# Shaping a minibinder against an SRPBCC protein

## The target and its site

Our target was an SRPBCC domain-containing protein from Parvularcula, and the sequence may represent just one domain of it.

Target sequence: MQRSILTSTLALTALGIASAEVVTASDTGFKLKHEAVSPLAPDALWERLMEPSEWWDGAHSYSGDAANLSMEDSAGSYWREDWEGGSVIHGQILTVMKGKQLVLSAPFGPLHATGAECIWTIILAPAEGGGTKISSTHTVAGSEGTGLQELAGPVDFVMGNGIMRLAEAP

The starting binder, 67 residues long: NEKFEQFIAAAFKNPLPTIDELRALIREADRLIAAHDTGEIEFTEDEISTIKSMRGFDALQLEKKLA

Backbone model:
Amino acid sequence: MQRSILTSTLALTALGIASAEVVTASDTGFKLKHEAVSPLAPDALWERLMEPSEWWDGAHSYSGDAANLSMEDSAGSYWREDWEGGSVIHGQILTVMKGKQLVLSAPFGPLHATGAECIWTIILAPAEGGGTKISSTHTVAGSEGTGLQELAGPVDFVMGNGIMRLAEAP
Amino acid sequence: NEKFEQFIAAAFKNPLPTIDELRALIREADRLIAAHDTGEIEFTEDEISTIKSMRGFDALQLEKKLA
């Protein structure tokens, strides 16, 4: 059974119009969409994307410190967090098209234990004026009774915050 | 709102919270909802809806652990 969910739009201030949206949500999954425009050119934004320690909010990490986050730009490598108390694979990289497209299997946060398949896709494309349009989707699919509908809003907030921070010039 | 951001951060800090941790998260959500209801803390509609959704997820996880 599929239920419609309230669409939220997140307004960004960084040189462009941005949006955040829970596209669908049900007990078996959800889809999120986030868009933003960065003043960085695609190659520069790609380099920033590959350094999550520079843009991800450390408050949304297990260690509380974004400096513990790292990523390599090759399929099969990881977005990971390492600190004295532990280590986590936040996502495995499935696709790298340098400067253009990144796809991860990424069960962030509470999604980690739900058993859901979580595919995060980030597409970079040139924008007018020399910047970059970021298009981000997060597709989650899993079993009923695991709380996926309830997680759509919280995950939308965390991922939207991340995309807005990625878009900012350093 | 800083209280909202702190709440979400705490909820995302442990992927497999214990029964006690789930109870603590639910208590904090209830405290924030009550503070919103009395006007002590003002959350946007999206923020309060998100707090309630996260509470619902945590309550479901707690129920499953107690079953």
């Amino acid at each position: 059974m599929q239920r419609s969910i309230l669409t939220s739009t997140l307004a960004l201030t960084a040189l462009g119009i941005a949006s955040a949206e829970v596209v669908t949500a049900s007990d078996t999954g959800f889809k999120l969409k986030h868009e933003a425009v960065s003043p960085l050119a695609p190659d520069a934004l790609w380099e920033r994307l590959m350094e999550p320690s520079e843009w991800w909010d450390g408050a949304h990490s297990y260690s509380g410190d974004a400096a513990n986050l790292s990523m390599e730009d090759s399929a099969g490598s990881y977005w990971r967090e390492d600190w004295e108390g532990g280590s986590v694979i936040h996502g495995q990289i499935l696709t790298v098209m340098k400067g253009k497209q990144l796809v991860l299997s990424a069960p962030f946060g509470p999604l980690h234990a739900t058993g859901a398949e979580c595919i995060w896709t980030i597409i970079l494309a040139p924008a007018e004026g020399g910047g970059t349009k970021i298009s981000s989707t997060h597709t989650v699919a899993g079993s009923e009774g695991t709380g996926l509908q309830e997680l759509a809003g919280p995950v939308d907030f965390v991922m939207g915050n991340g995309i807005m921070r990625l878009a900012e010039a350093p | 709102n800083e209280k909202f951001e702190q709440f979400i951060a705490a909820a995302f800090k442990n992927p497999l919270p214990t029964i006690d941790e789930l109870r603590a998260l639910i208590r904090e959500a209830d405290r924030l909802i009550a503070a919103h209801d009395t006007g002590e803390i003002e959350f946007t509609e999206d923020e309060i809806s998100t707090i309630k959704s996260m509470r619902g997820f945590d309550a479901l996880q707690l129920e499953k652990k107690l079953a």

The site combined a helical stretch of the target, from Leu148 to Val158, with loops around Ala59 to Tyr62, Phe108 to Thr114 and Gly145 to Gly147. The binder faced it with helix 1, the following loop and helix 3. Every structure and outcome here came from a prediction model, so these are presumably sensible guesses rather than measurements. Each variant was built on, and compared with, the best design so far, which we will call the baseline.

## Helix 1 and its neighbours

We began with Phe12Ser and Met54Arg, and with them the binder likely ranked far below the baseline. Phe12, in helix 1, had rested against the target's Gly109, Pro110, Pro154, Val155 and Val158, and Met54, in helix 3, against Leu151 and Pro154. The variant could not be placed reliably. Polar side chains presumably suited these nonpolar surfaces poorly, though we could not separate the two effects.

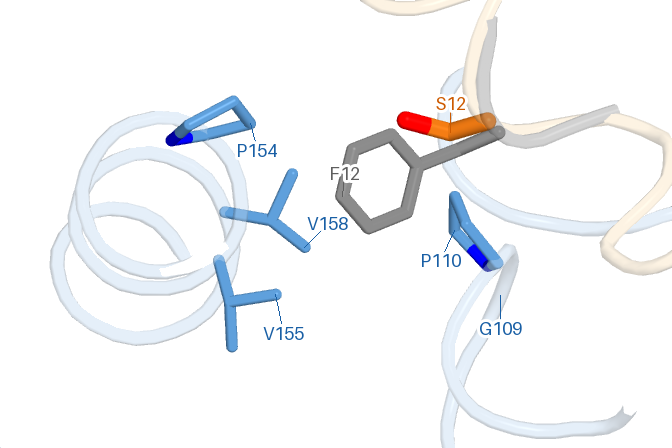
Phe12Ser laid onto the baseline pose by target Pro110, Pro154 and Val158, with the old side chain gray, the new one orange and target residues blue. Here and below, any dashes link polar atoms that lie close in one sampled model; the text counts only contacts that most of the models share.

From what the model said, Ile8Phe, in helix 1, likely diminished binding. Isoleucine had touched the target's Phe157, and the ring also reached His60, Pro154 and Val158. New contacts formed elsewhere too, but the binder's Ala9, Met54 and Phe57 each lost a partner. The extra bulk may have unsettled the surrounding fit.

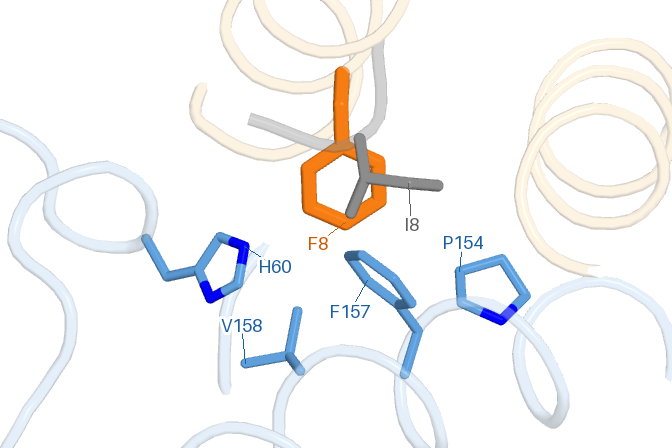
Ile8Phe with target His60, Pro154, Phe157 and Val158.

The variant with Phe12Gln and Pro15Met probably bound far less strongly. Glutamine hydrogen-bonded to the target's His60 but kept only Val158 of the ring's partners. Methionine, in the loop, retained proline's contacts with target Tyr62 and His112, while the binder's Glu5 came near the like-charged target Asp57. Lost nonpolar contact was a plausible cause, though not an isolated one.

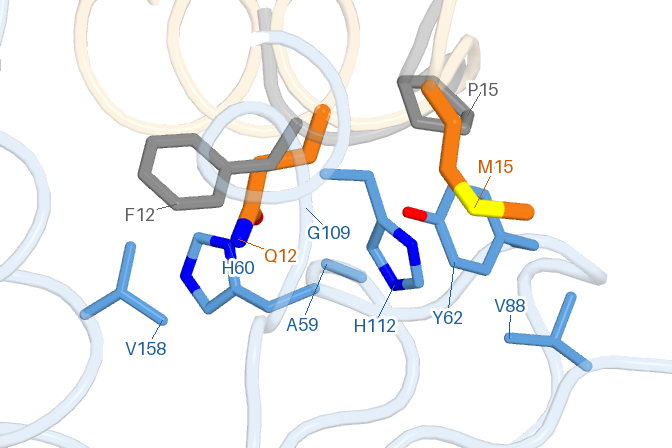
Phe12Gln and Pro15Met with target His60, Tyr62, His112 and Val158.

## Helix 3 and the target's Leu151 region

Carrying Phe57Trp, the binder was probably stronger than the baseline. Phenylalanine had met the target's Pro110, Thr114, Gly147 and Leu151. Tryptophan gave up Pro110, kept the rest and added Thr146 and Glu150. Its broader ring seemed to cover this junction of loops and helix better, and the variant became our baseline.

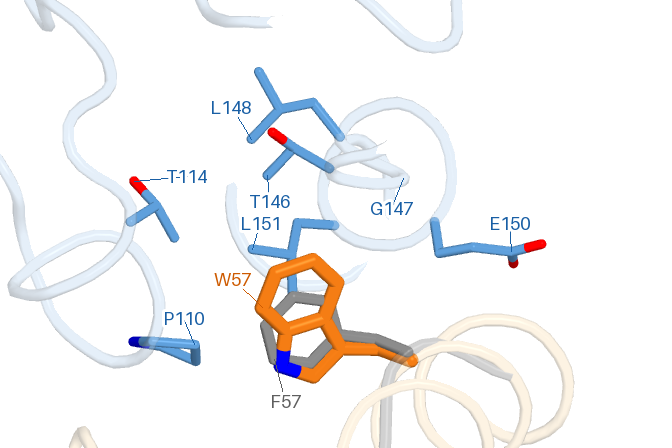
Phe57Trp with target Thr114, Thr146, Gly147, Glu150 and Leu151.

What Phe12Val with Met54Trp did to predicted binding was reduce it sharply. Valine touched only the target's His60, while tryptophan traded Leu151 for Pro110 and kept Pro154. The whole binder shifted, and its Pro15 and Ser53 lost contacts. Either the shrinkage or the added bulk could have been responsible.

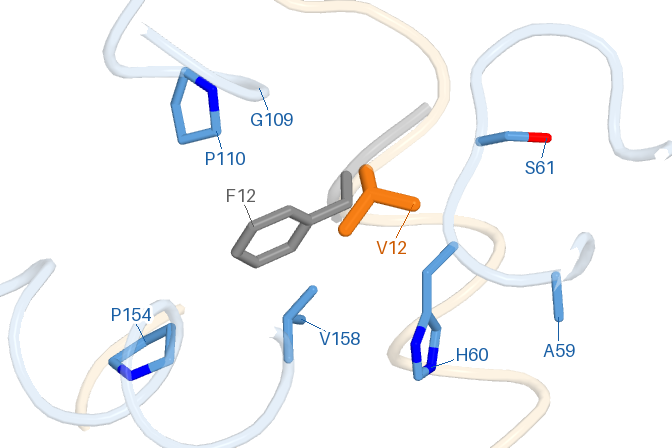
Phe12Val with target His60, Pro110, Pro154 and Val158.

## Around the target's Phe157 and Glu150

With Phe4Tyr, near the start of helix 1, the binder likely ranked well below the baseline. Both rings lay against the target's Phe157, and the binder's Thr50 even gained a contact with Gly153. The contacts did not explain so large a cost for one hydroxyl.

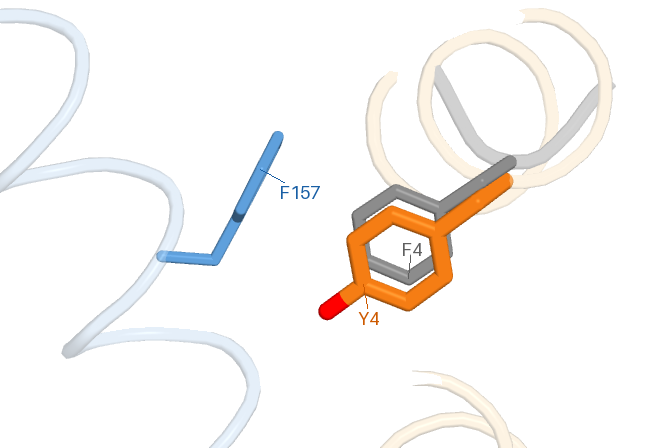
Phe4Tyr with target Phe157.

According to the model, Trp57Arg likely diminished binding greatly. The ring had spanned the target's Thr114 to Leu151 region, and without it no dependable arrangement emerged. A flexible, charged chain was apparently no substitute for a broad ring, even with the target's acidic Glu150 nearby.

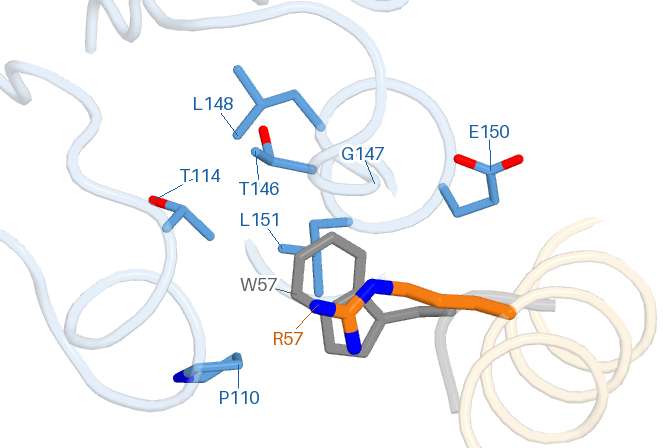
Trp57Arg with target Thr114, Gly147, Glu150 and Leu151.

The variant with Glu5Asp and Gly56Lys probably bound about as strongly as the baseline. Position 5, in helix 1, only grazed the target's Phe157 with either acid. In helix 3, lysine made fuller contact with target Glu150 than glycine had, but no salt bridge appeared. Both positions seemed peripheral, and we kept neither substitution.

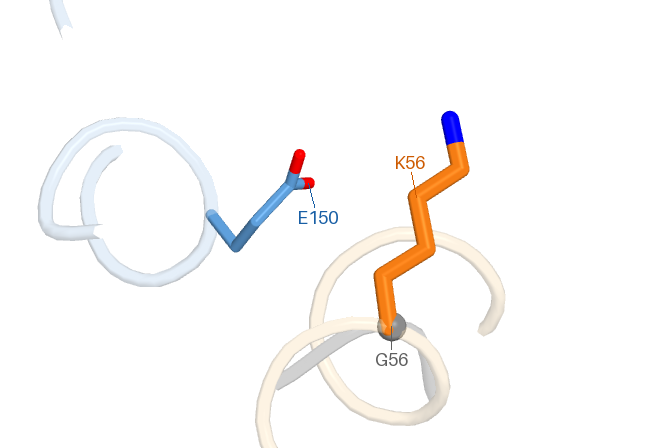
Gly56Lys with target Glu150.

## Helix 1 by the target's His60 and Pro110

Carrying Phe12Glu, the binder was probably much weaker than the baseline. The ring's contacts with the target's prolines and valines gave way to an uncertain placement. A charge would be costly to bury there, and this time the loss belonged to position 12 alone.

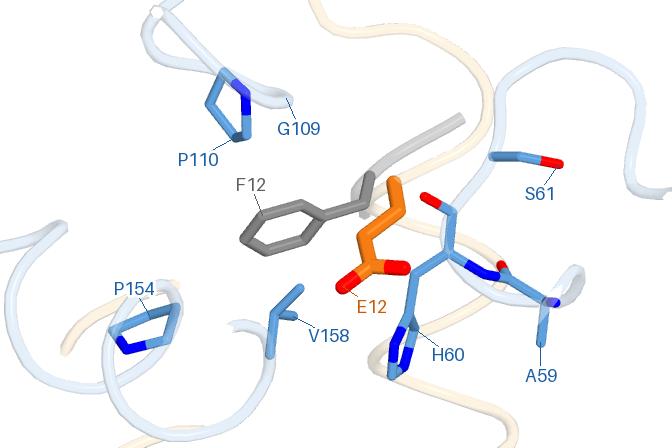
Phe12Glu laid onto the baseline pose near target His60, Pro110, Pro154 and Val158.

The predicted effect of Ala9Leu was to reduce binding. Alanine had touched the target's Ala59, and leucine added His60, while the binder's Glu5 settled against Phe157. More contact again brought no benefit, for reasons the contacts left unclear.

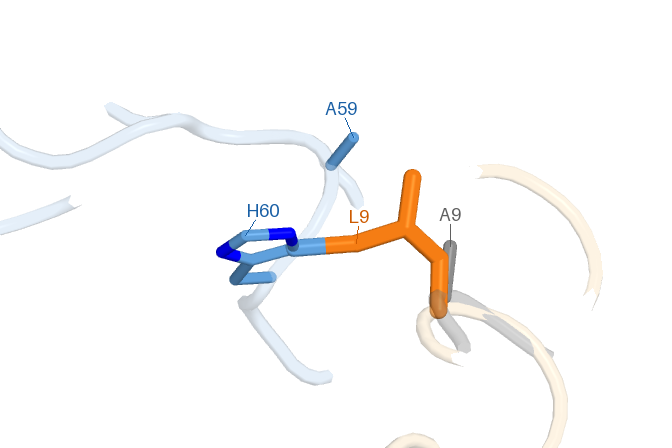
Ala9Leu with target Ala59 and His60.

With Ile8Phe and Phe12Tyr, the binder likely ranked below the baseline. Tyrosine kept all of Phe12's partners. Phe8 again spread toward the target's His60, Pro154 and Val158, and again the binder's Ala9 lost Ala59 and Met54 lost Leu151. Since Ile8Phe alone had hurt the earlier baseline, tyrosine was not necessarily at fault.

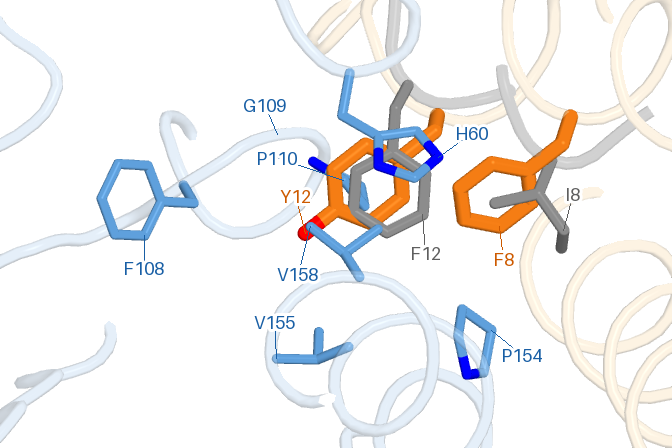
Phe12Tyr and Ile8Phe with target His60, Pro110, Pro154 and Val158.

Going by the model, Phe12Ala likely diminished binding severely, and the complex had no trustworthy geometry. Alanine brought no charge or polarity, but a methyl group could hardly bridge the target's Pro110 and Val158 as the ring had. Size evidently mattered here too.

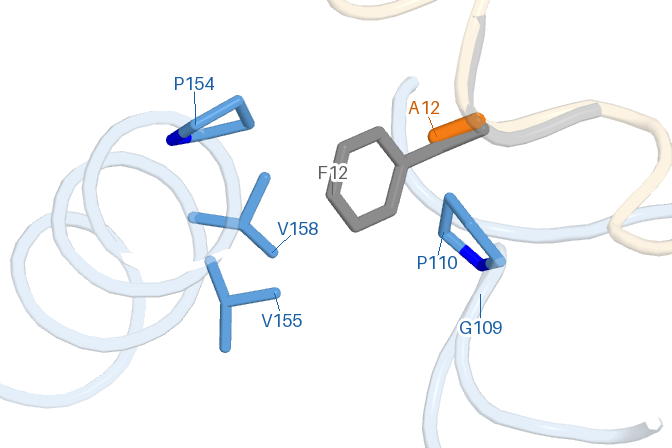
Phe12Ala laid onto the baseline pose near target Gly109, Pro110, Pro154, Val155 and Val158.

## The binder's loop and helix 3

The Pro15Glu variant probably bound much less strongly. Glutamate kept proline's contacts with the target's Tyr62 and His112 and added hydrogen bonds to both. Perhaps those bonds did not repay the loss of proline's rigidity, a reading that also fitted the earlier variant containing Pro15Met.

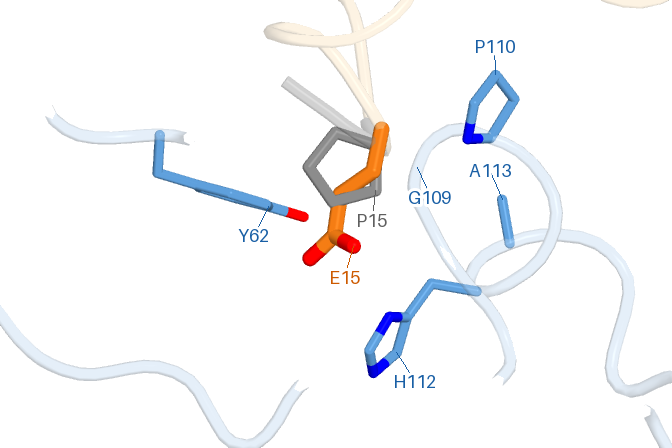
Pro15Glu with target Tyr62 and His112.

Carrying Trp57Ile, the binder was probably far weaker than the baseline, and the model could not settle on where it sat. Isoleucine was nonpolar, but presumably too short and branched to lie across the target's Thr114, Gly147 and Leu151 as either aromatic ring had.

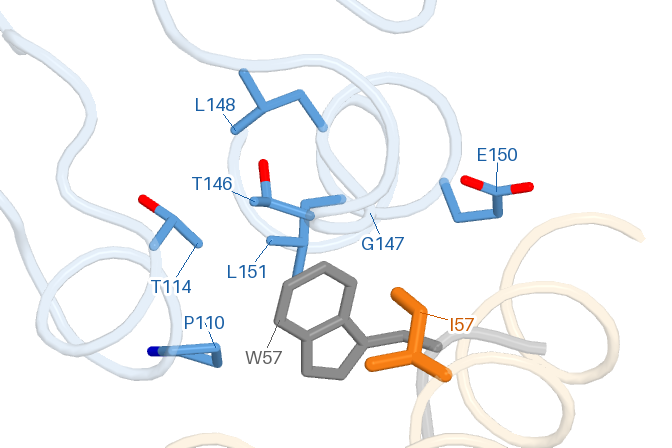
Trp57Ile with target Thr114, Thr146, Gly147 and Leu151.

## Both helices along the target's helix

What Phe12Trp with Gly56Ala did to predicted binding was improve it. Tryptophan kept every partner of Phe12 and added the target's His60, while alanine firmed up glycine's glancing contact with Glu150. The larger ring may have filled its site better, and alanine may have steadied helix 3. We could not divide the credit, and both entered the baseline.

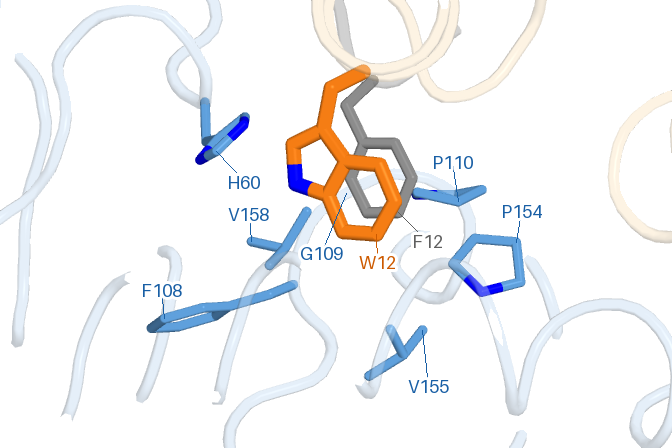
Phe12Trp with target His60, Gly109, Pro110, Pro154 and Val158.

With Thr50Asp and Lys64Arg, both in helix 3, the binder likely ranked above the baseline. Aspartate added the target's Gly153 to threonine's contact with Pro154. Lysine had hydrogen-bonded to the backbone of target Gly145; arginine bonded to the backbones of both Gly145 and Thr146 and leaned on the latter, as its forked tip allowed. The binder's Met54 also reached Pro110. Either substitution might have helped, and we carried both forward.

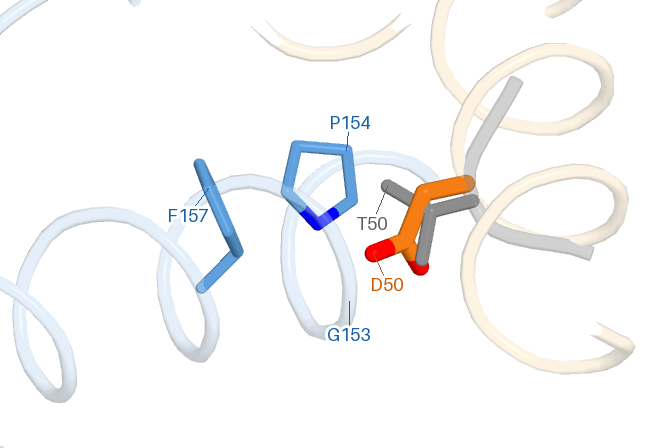
Thr50Asp with target Gly153, Pro154 and Phe157.

From what the model said, Asp50Val with Trp57Asp likely diminished binding by a wide margin. Valine kept the target's Gly153 and Pro154, but aspartate retained only Leu151 of tryptophan's partners, and the binder's Trp12 and Met54 also lost contacts. The earlier variants made the missing ring the likelier cause, so the baseline stood.

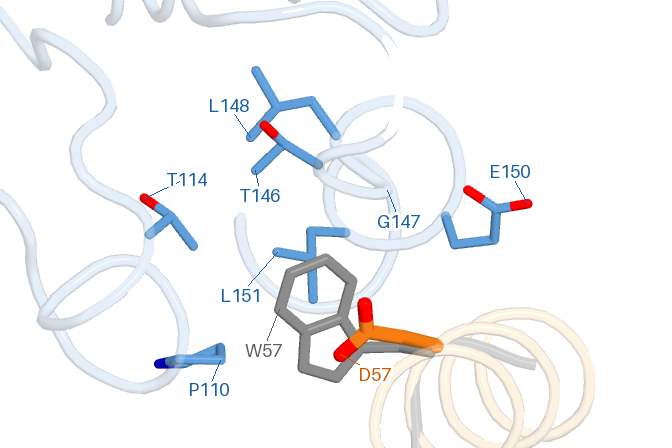
Trp57Asp with target Thr114, Thr146, Gly147 and Leu151.

## The interface as a whole

The best design carried Phe12Trp, Thr50Asp, Gly56Ala, Phe57Trp and Lys64Arg. It was predicted to bind far better than the start, with a confidently modelled interface.

Its sequence: NEKFEQFIAAAWKNPLPTIDELRALIREADRLIAAHDTGEIEFTEDEISDIKSMRAWDALQLERKLA

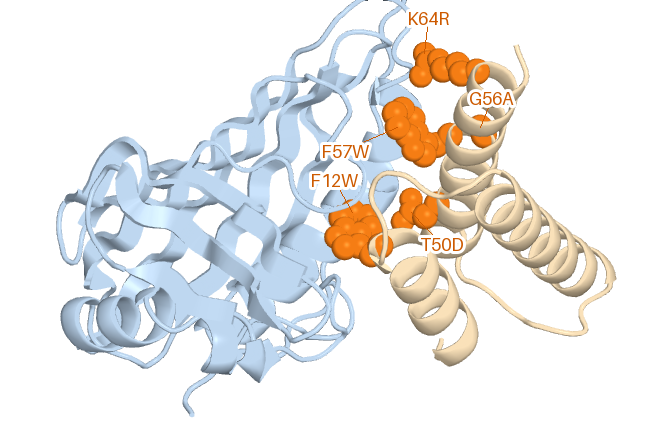
The final complex, with the target pale blue, the binder pale orange and the side chains that differ from the start as orange spheres.

Above all, the predictions favored large aromatics at binder positions 12 and 57, with tryptophan at both in the best design. One bridged the target's Pro110 loop and Pro154 to Val158, and the other covered Thr114, Thr146, Gly147 and Leu151. Every variant with a nonaromatic residue at either position fared far worse.

Around these, the predictions favored keeping the binder's Phe4 and Ile8 against Phe157, a small Ala9 by Ala59, and Pro15 against Tyr62 and His112. Met54 stayed on the target's prolines and Leu151, though it was never changed alone. Asp50, Ala56 and a backbone-bonding Arg64 were favored only as members of pairs. The things to avoid were losing either central ring, adding bulk at positions 8 or 9, adding a hydroxyl to Phe4, and trading Pro15 for extra hydrogen bonds.